The site on this target, a DUF1918 domain-containing protein from Actinomycetes, mixes hydrophobic strand residues with loops carrying both positive and negative charges. A binder has to cover the greasy parts while replacing the hydrogen bonds that polar groups lose when water is displaced.

Target sequence: MRAAVGDLIVSRPAVVGGHVREGVVVELRHPDGQPPFVVEWSDTGERTLVFPGPDTKVERHAEGSGA

Starting nanobody (VHH): QVQLVESGGGLVQAGGSLRLSCAVSGRTISDLDIGWFRQAPGKEREFVAGIRDRRGMTYVADSAKGRFTISRDNAKNSVYLQMDSLKPEDTALYYCAAQDIEYDLMIFDEKSFDYWGQGTQVTVSS

The two are predicted to dock like this:
Amino acid sequence: MRAAVGDLIVSRPAVVGGHVREGVVVELRHPDGQPPFVVEWSDTGERTLVFPGPDTKVERHAEGSGA
Amino acid sequence: QVQLVESGGGLVQAGGSLRLSCAVSGRTISDLDIGWFRQAPGKEREFVAGIRDRRGMTYVADSAKGRFTISRDNAKNSVYLQMDSLKPEDTALYYCAAQDIEYDLMIFDEKSFDYWGQGTQVTVSS
């Protein structure tokens, strides 16, 4: 998985009844965008070093998804 | 209640090796993300290595890459940090920490870890 600054990270819950957590990539530790990267979480505003899982989604920051 | 007990610290000469152990009780390690952190005198605590037991995912901080290896033993419910090619700057109090697996990604920020051991001292002399 590769990411760029400004990309949306969508992490799915690992537990039944959990909710999706979203954050924005604010810093890359590798110039080519390979993990890990720093994500600012929308729910807390905190910045954390993140290693994505195999099911983690990266959505590009350019324009919102078409409806 | 999750309890973590570190062991294996000590005094070692530069270039030497140590193996730290983290024995976990109260929860199976297959349900946790487990990480090693360290704090040198006068410095902030920093991430060293982490492992997610379910998928065998491991990560090592850039400062330790190629020198430290994290592993697990499910039968002993324990996680290990093999430290090779030790340098004086590796001198620190090493903590084992754990967090519940809530999401499909791993976060190795100390504030996301809810369970902590007491630490084991590693001292590397020249």

All structures and outcomes here are computed, and none comes from an experiment. Residues are numbered sequentially along each chain, not by an antibody scheme.

## Design 1: F108->S

F108->S swaps a CDR3 aromatic for a small polar residue. The starting nanobody, the first running best, has no reliable pose, so F108 has no assignable partners. The predicted effect is negative. The pose stays uncertain, and contacts offer no explanation.

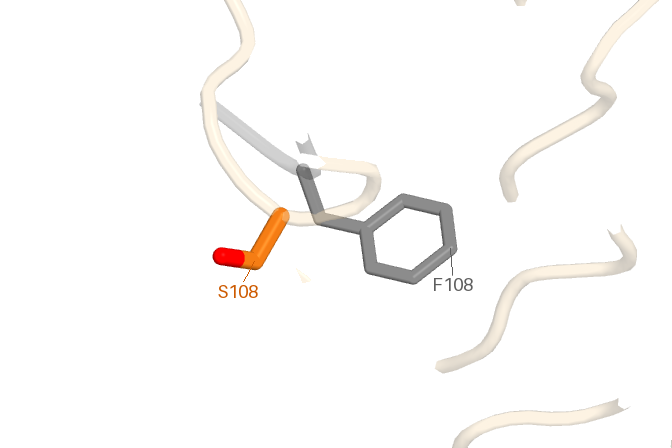
F108->S, with the old binder overlaid on the new pose and no target residue near enough to draw; close-ups show old side chains in gray, new ones in orange and target residues in blue. Throughout, dashed lines are the polar contacts of just the one model drawn; the description keeps to bonds found in a majority of the models.

## Design 2: Y59->L

Y59->L replaces a CDR2 ring, whose partners are also unknown, with a branched aliphatic group. Predicted binding is essentially unchanged. The binder still does not settle, and the mutation is set aside.

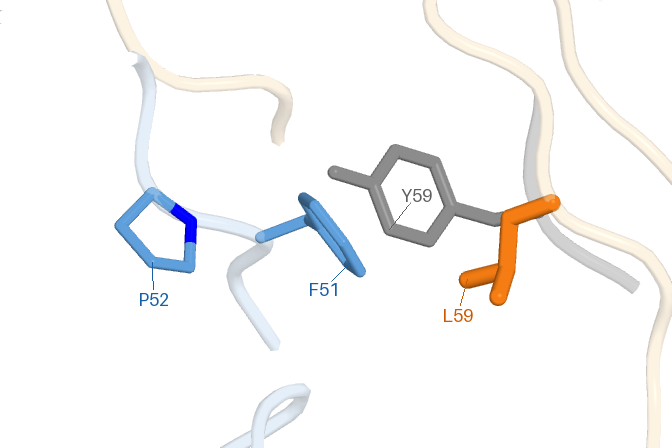
Y59->L beside target F51 and P52.

## Design 3: D104->G

D104->G removes a CDR3 carboxylate with no established contacts. The modelled interface deteriorates. Glycine may loosen the loop, but the pose is too doubtful to tell.

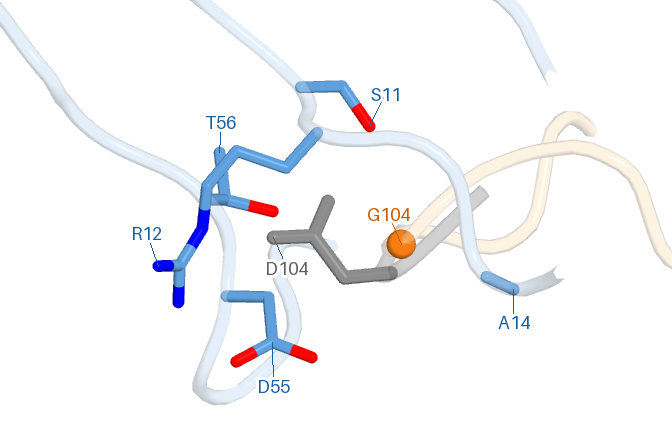
D104->G near target S11, R12, D55 and T56.

## Design 4: L105->R

L105->R puts a charge in place of a CDR3 leucine whose surroundings are unresolved. This is predicted to diminish binding. No dependable pose emerges to show why.

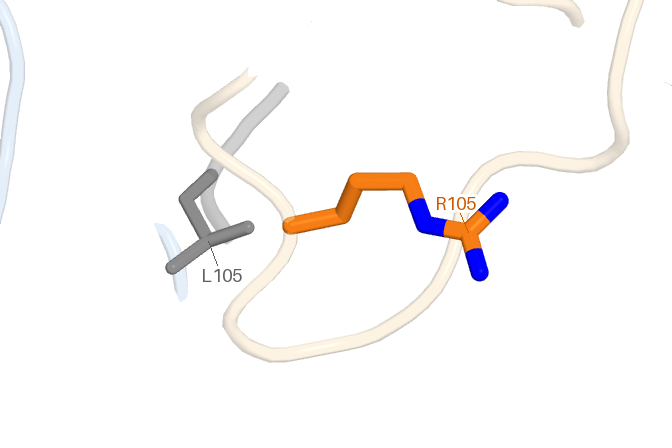
L105->R, with the old binder overlaid on the new pose and no target residue within drawing range.

## Design 5: T58->S/D109->N

T58->S/D109->N trims a methyl group in CDR2 and neutralizes an acid in CDR3, neither with known partners. The predicted effect is positive, and this becomes the running best. A defined pose appears, in which N109 rests against target T48 and hydrogen-bonds to the backbone of target L49. S58 makes no lasting contact. The amide, which can donate hydrogen bonds as aspartate cannot, is the likelier cause, though neither mutation is tested alone.

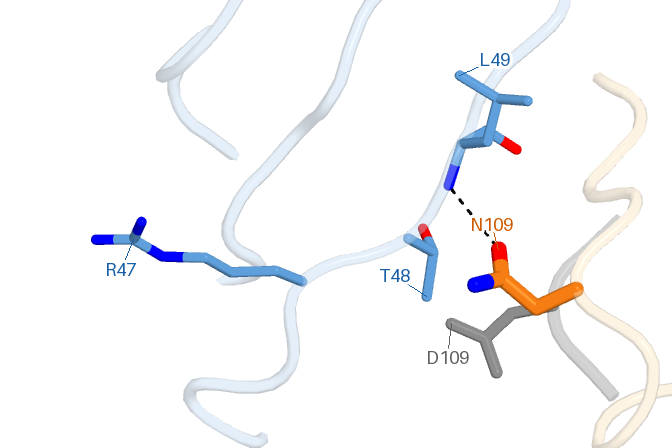
D109->N with target R47, T48 and L49.

## Design 6: F108->L

F108->L alters a residue that now lies against target F51 and pairs its backbone with target L49. The modelled interface improves greatly, giving a new running best. L108 keeps both interactions and adds packing against target P36 and L49. Elsewhere, binder D62 reaches target H30, and binder Y103 meets target S11 and R12. Leucine probably fits this hydrophobic patch more snugly than a flat ring.

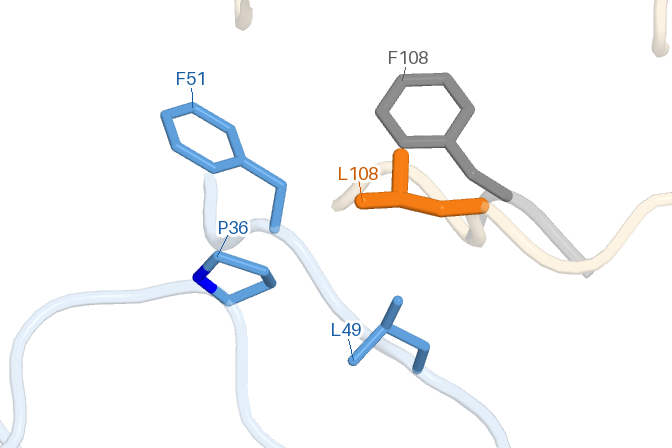
F108->L among target P36, L49 and F51.

## Design 7: Y103->R/D104->G

Y103->R/D104->G changes two CDR3 neighbors. Y103 lies against target S11, R12, P13 and R21, while D104 forms hydrogen bonds with target S11, R12, G53 and T56. The pair is predicted to diminish binding. R103 bonds to the backbone of target S11 and H19 but no longer covers R12 or P13, and G104 keeps only a backbone bond with R12. Losing the aspartate's network is a plausible cause, as is bringing arginine close to target R21.

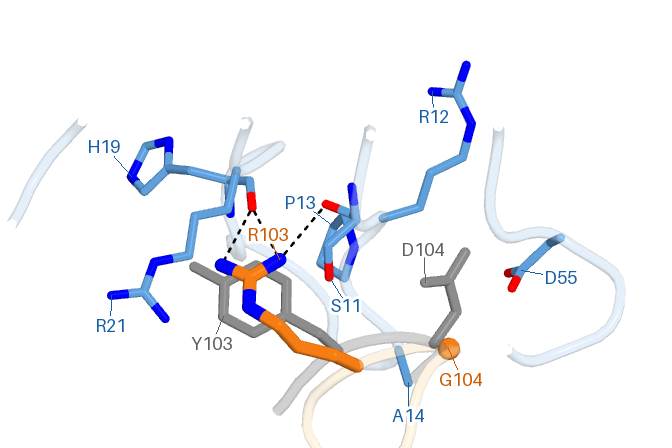
Y103->R/D104->G with target S11, R12, P13, H19, R21 and D55.

## Design 8: M106->G

M106->G strips the side chain from a CDR3 residue that both covers target F51 and pairs with its backbone. The predicted effect is strongly negative. The backbone bond survives, but the packing disappears, as do contacts from binder M57 to target P54 and binder Y103 to target R12. Backbone pairing alone seems insufficient, and glycine may also make the loop too flexible.

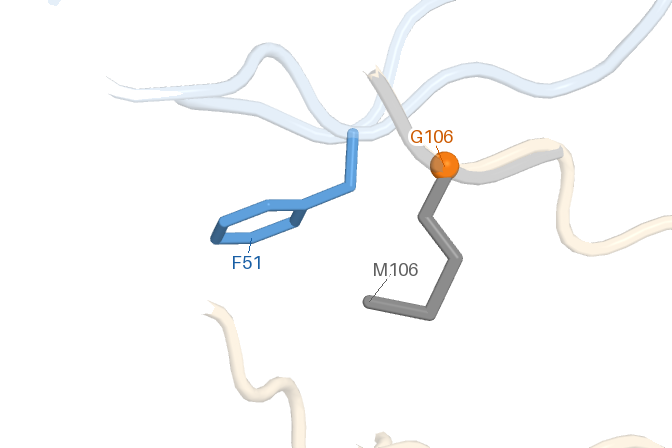
M106->G next to target F51.

## Design 9: L108->Y/N109->D

L108->Y/N109->D introduces a phenol at the patch of target P36, L49 and F51, and restores the acid beside target T48 and L49. The modelled interface deteriorates sharply. The binder no longer has a trustworthy pose. Either mutation could be responsible, since they reverse the chemistry of designs 6 and 5 respectively.

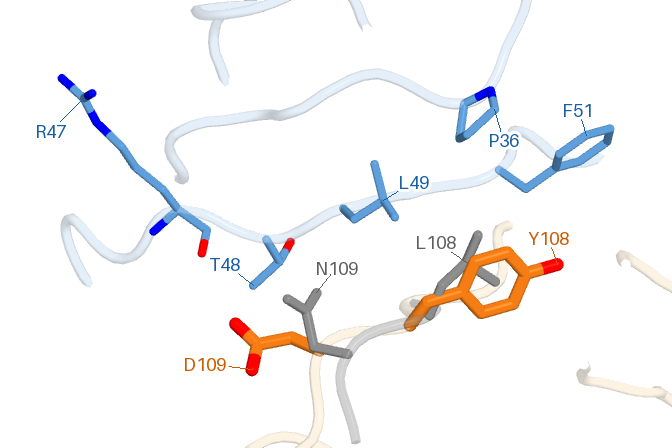
L108->Y/N109->D near target P36, T48, L49 and F51.

## Design 10: D33->A

D33->A removes a CDR1 charge that has no persistent target contact. It is predicted to boost binding and joins the running best. A33 also stays clear of the target. Binder R54 gains packing against target P54, while binder D62, Y103 and L105 lose packing against target H30, R12 and S11, respectively. The benefit is presumably indirect, perhaps through a shift in CDR2.

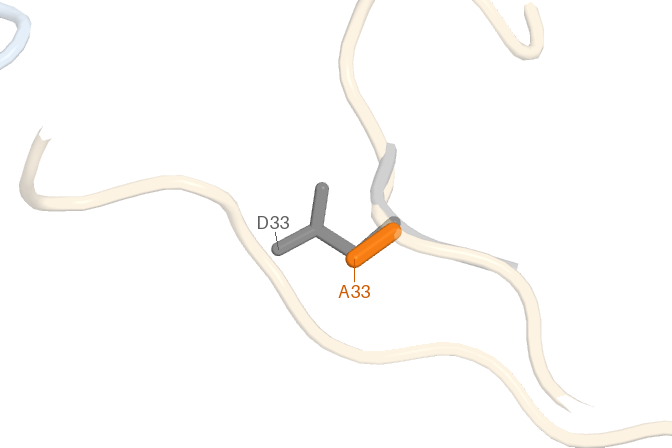
D33->A, with no target residue close enough to draw.

## Design 11: D104->I

D104->I makes a polar position hydrophobic. In the running best, the side chain of D104 bonds to the backbone of target D55 and T56, and its own backbone bonds to target S11, R12, G53 and T56. The predicted effect is heavily negative. I104 leans on target R12 and D55 but keeps only the backbone bond with R12. Binder R54 also loses its salt bridge to target D55. Isoleucine likely leaves the loop's polar groups without partners.

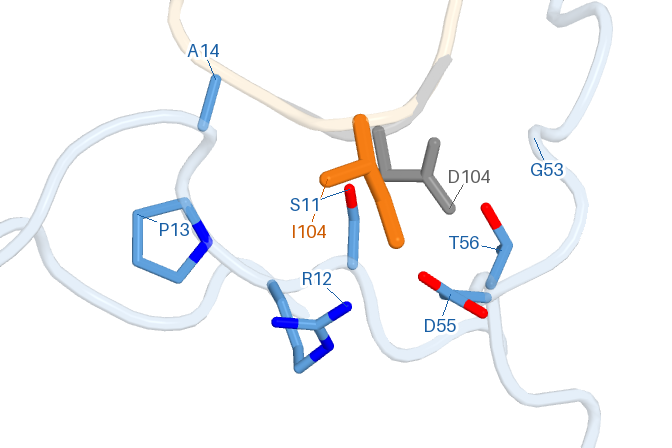
D104->I amid target S11, R12, G53, D55 and T56.

## Design 12: G56->S/D104->Q

G56->S/D104->Q adds a side chain to a CDR2 glycine that grazes target F51, and puts a longer, neutral residue in the aspartate's network. Together they are predicted to diminish binding greatly. S56 has no stable contact. Q104 retains backbone bonds to target R12, G53 and T56, but its side chain forms none, and the binder's R54 salt bridge is lost. Glutamine may be too long, although serine could share the blame.

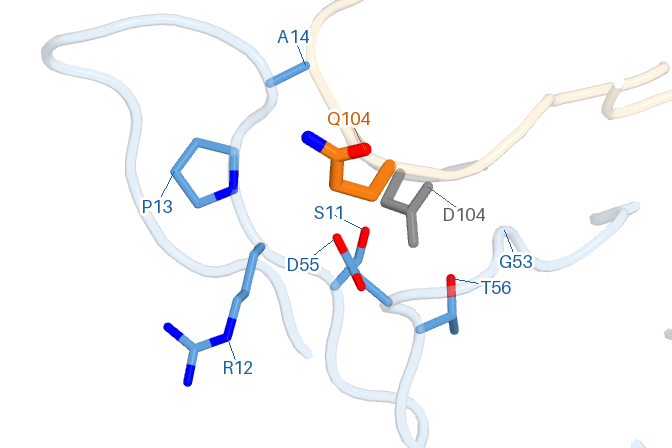
D104->Q with target S11, R12, A14, G53, D55 and T56.

## Design 13: L105->V/L108->V

L105->V/L108->V shortens the leucine touching target W41 and V50 and the one touching target P36, L49 and F51. The modelled interface deteriorates severely. V105 no longer reaches V50, V108 no longer reaches P36, and binder R54 leaves target P54 and D55. Valine appears too short, but the cost cannot be divided between the positions.

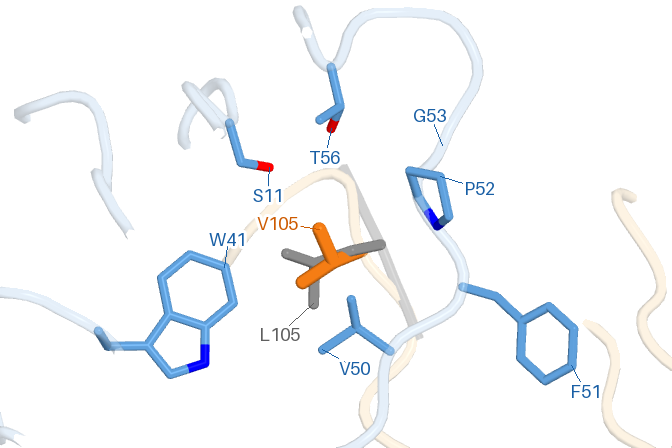
L105->V near target W41, V50 and P52.

## Design 14: D104->N

D104->N keeps the shape of the residue bonded to the target's D55 and T56 backbone while removing its charge, which lies close to that of D55. The predicted effect is strongly negative. N104 still makes hydrogen bonds with target S11, R12, G53, D55 and T56, yet the binder's R54 salt bridge disappears. The carboxylate itself therefore seems to matter, probably as a strong acceptor for backbone NH groups, outweighing any repulsion from D55.

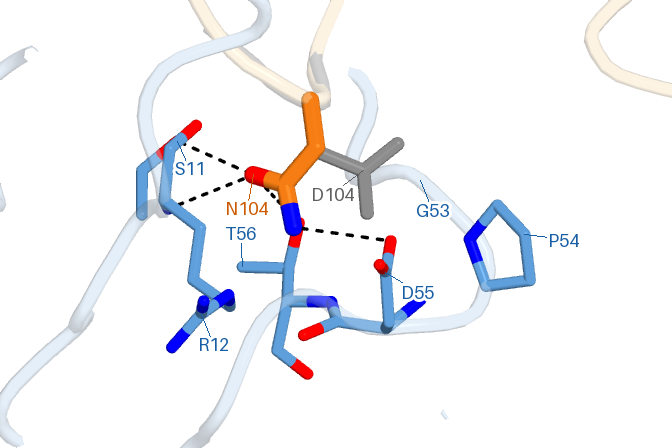
D104->N with target S11, R12, G53, D55 and T56.

## Design 15: Y59->W

Y59->W enlarges the CDR2 ring that sits against target P36 and F51. The mutation is predicted to diminish binding. W59 keeps both partners and binder M57 gains contact with F51, but binder L108 loses its own, and binder R54 slips off target P54. The indole may crowd a patch that these residues share.

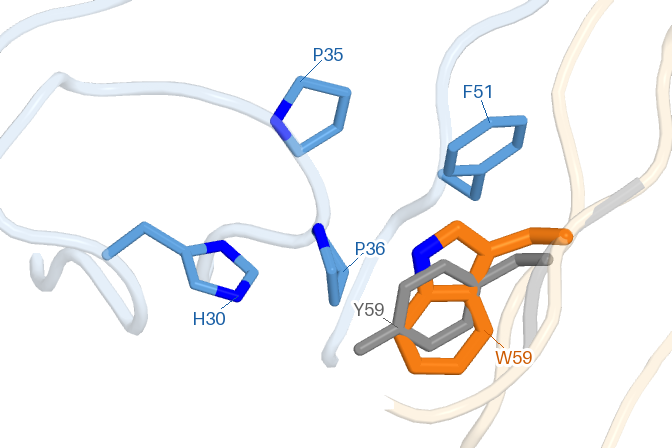
Y59->W beside target H30, P35, P36 and F51.

## Design 16: I101->V/Y103->W

I101->V/Y103->W shrinks a CDR3 residue that only brushes target A14 and enlarges the ring on target S11, P13 and R21. The modelled interface is about as good as before, and the running best stays. V101 remains peripheral, while W103 preserves the packing and adds a bond to the backbone of target H19. This edge seems to accept either aromatic, unless the two mutations offset each other.

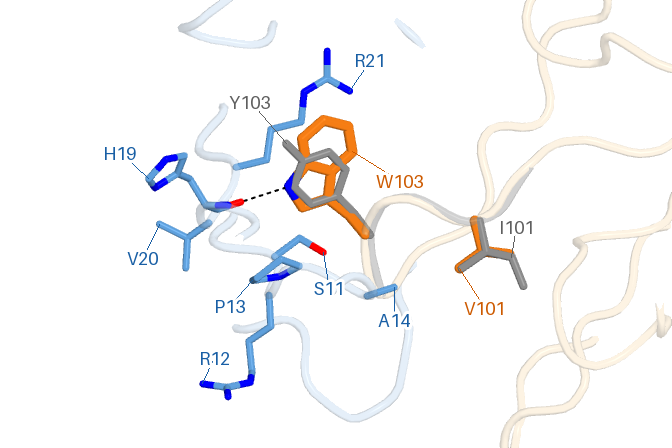
I101->V/Y103->W with target S11, P13, A14, H19 and R21.

## Design 17: I101->L/L105->W

I101->L/L105->W reshapes the residue skimming target A14 and puts an indole where leucine meets target W41 and V50. A large negative effect is predicted. L101 stays at the margin. W105 extends to target I9, S11, R21, P52 and T56, but binder Y103 loses target S11 and binder R54 loses target P54 and D55. The likely cause is bulk that displaces neighboring contacts, though the mutations are not separated.

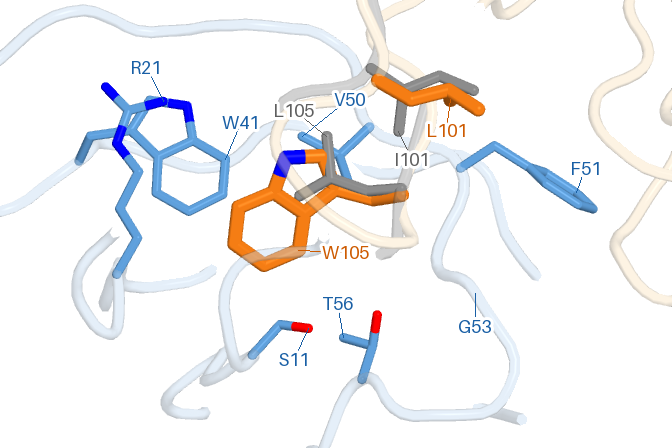
I101->L/L105->W with target S11, R21, W41, V50 and T56.

## Design 18: L105->F/N109->H

L105->F/N109->H places rings at the leucine on target W41 and V50 and at the asparagine beside target T48 and L49. The modelled interface deteriorates markedly. F105 adds target S11 and P52, and H109 keeps the backbone bond to L49 while also packing against it. However, binder R54 and M57 both lose target P54, and the salt bridge breaks. Either ring may nudge the binder out of position.

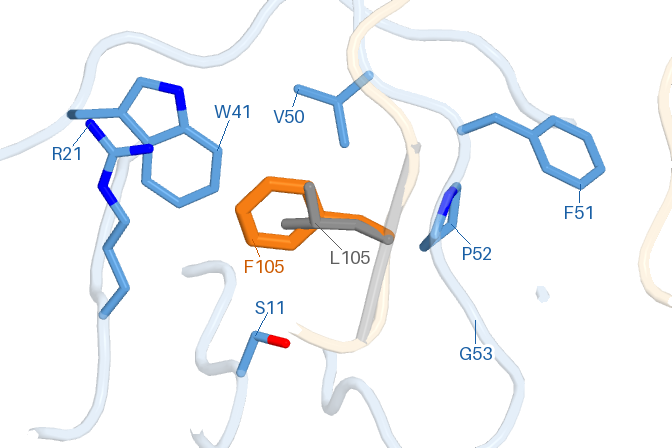
L105->F with target S11, W41, V50 and P52.

## What the predictions favor

The best design overall is design 10, which carries D33->A/T58->S/F108->L/D109->N. It has a confidently modelled interface and is predicted to bind far better than the starting nanobody.

Its sequence: QVQLVESGGGLVQAGGSLRLSCAVSGRTISDLAIGWFRQAPGKEREFVAGIRDRRGMSYVADSAKGRFTISRDNAKNSVYLQMDSLKPEDTALYYCAAQDIEYDLMILNEKSFDYWGQGTQVTVSS

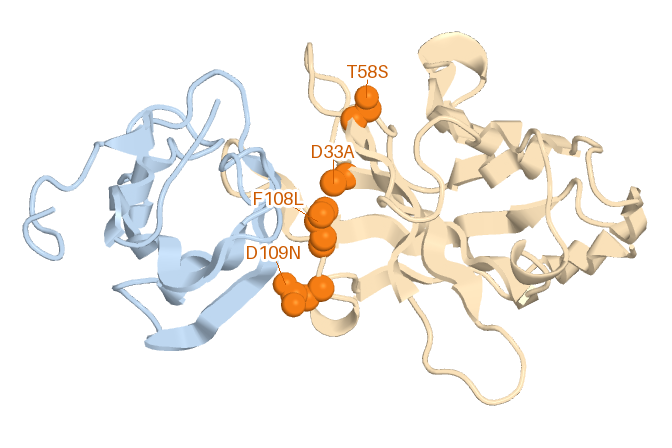
The final complex, with the target in pale blue, the binder in pale orange and side chains that differ from the start as orange spheres.

The predictions favor a CDR3 that runs along the target's strand, pairing the backbones of binder M106 and L108 with target F51 and L49. Medium-sized hydrophobic side chains complete the fit: L105 on target W41 and V50, M106 on target F51, and L108 on target P36, L49 and F51. Binder N109 supplies a neutral amide beside target T48 and L49.

The target's loops favor aspartate at binder position 104, bonded to the backbone of D55 and T56, and accept either aromatic tested at 103. From CDR2, Y59 shares the P36 and F51 patch, while R54 forms a salt bridge with target D55 that many of the poorest designs lose. Away from the target, binder position 33 fares better as alanine than as aspartate.

The predictions argue against replacing binder D104, even with asparagine, and against glycine at 106 or tryptophan at 59. With less certainty, because the evidence comes from paired mutations, they also disfavor valine at 105 or 108, aromatics at 105 and an acid at 109. Additional contacts are a poor guide on this target when they come at the expense of those already in place.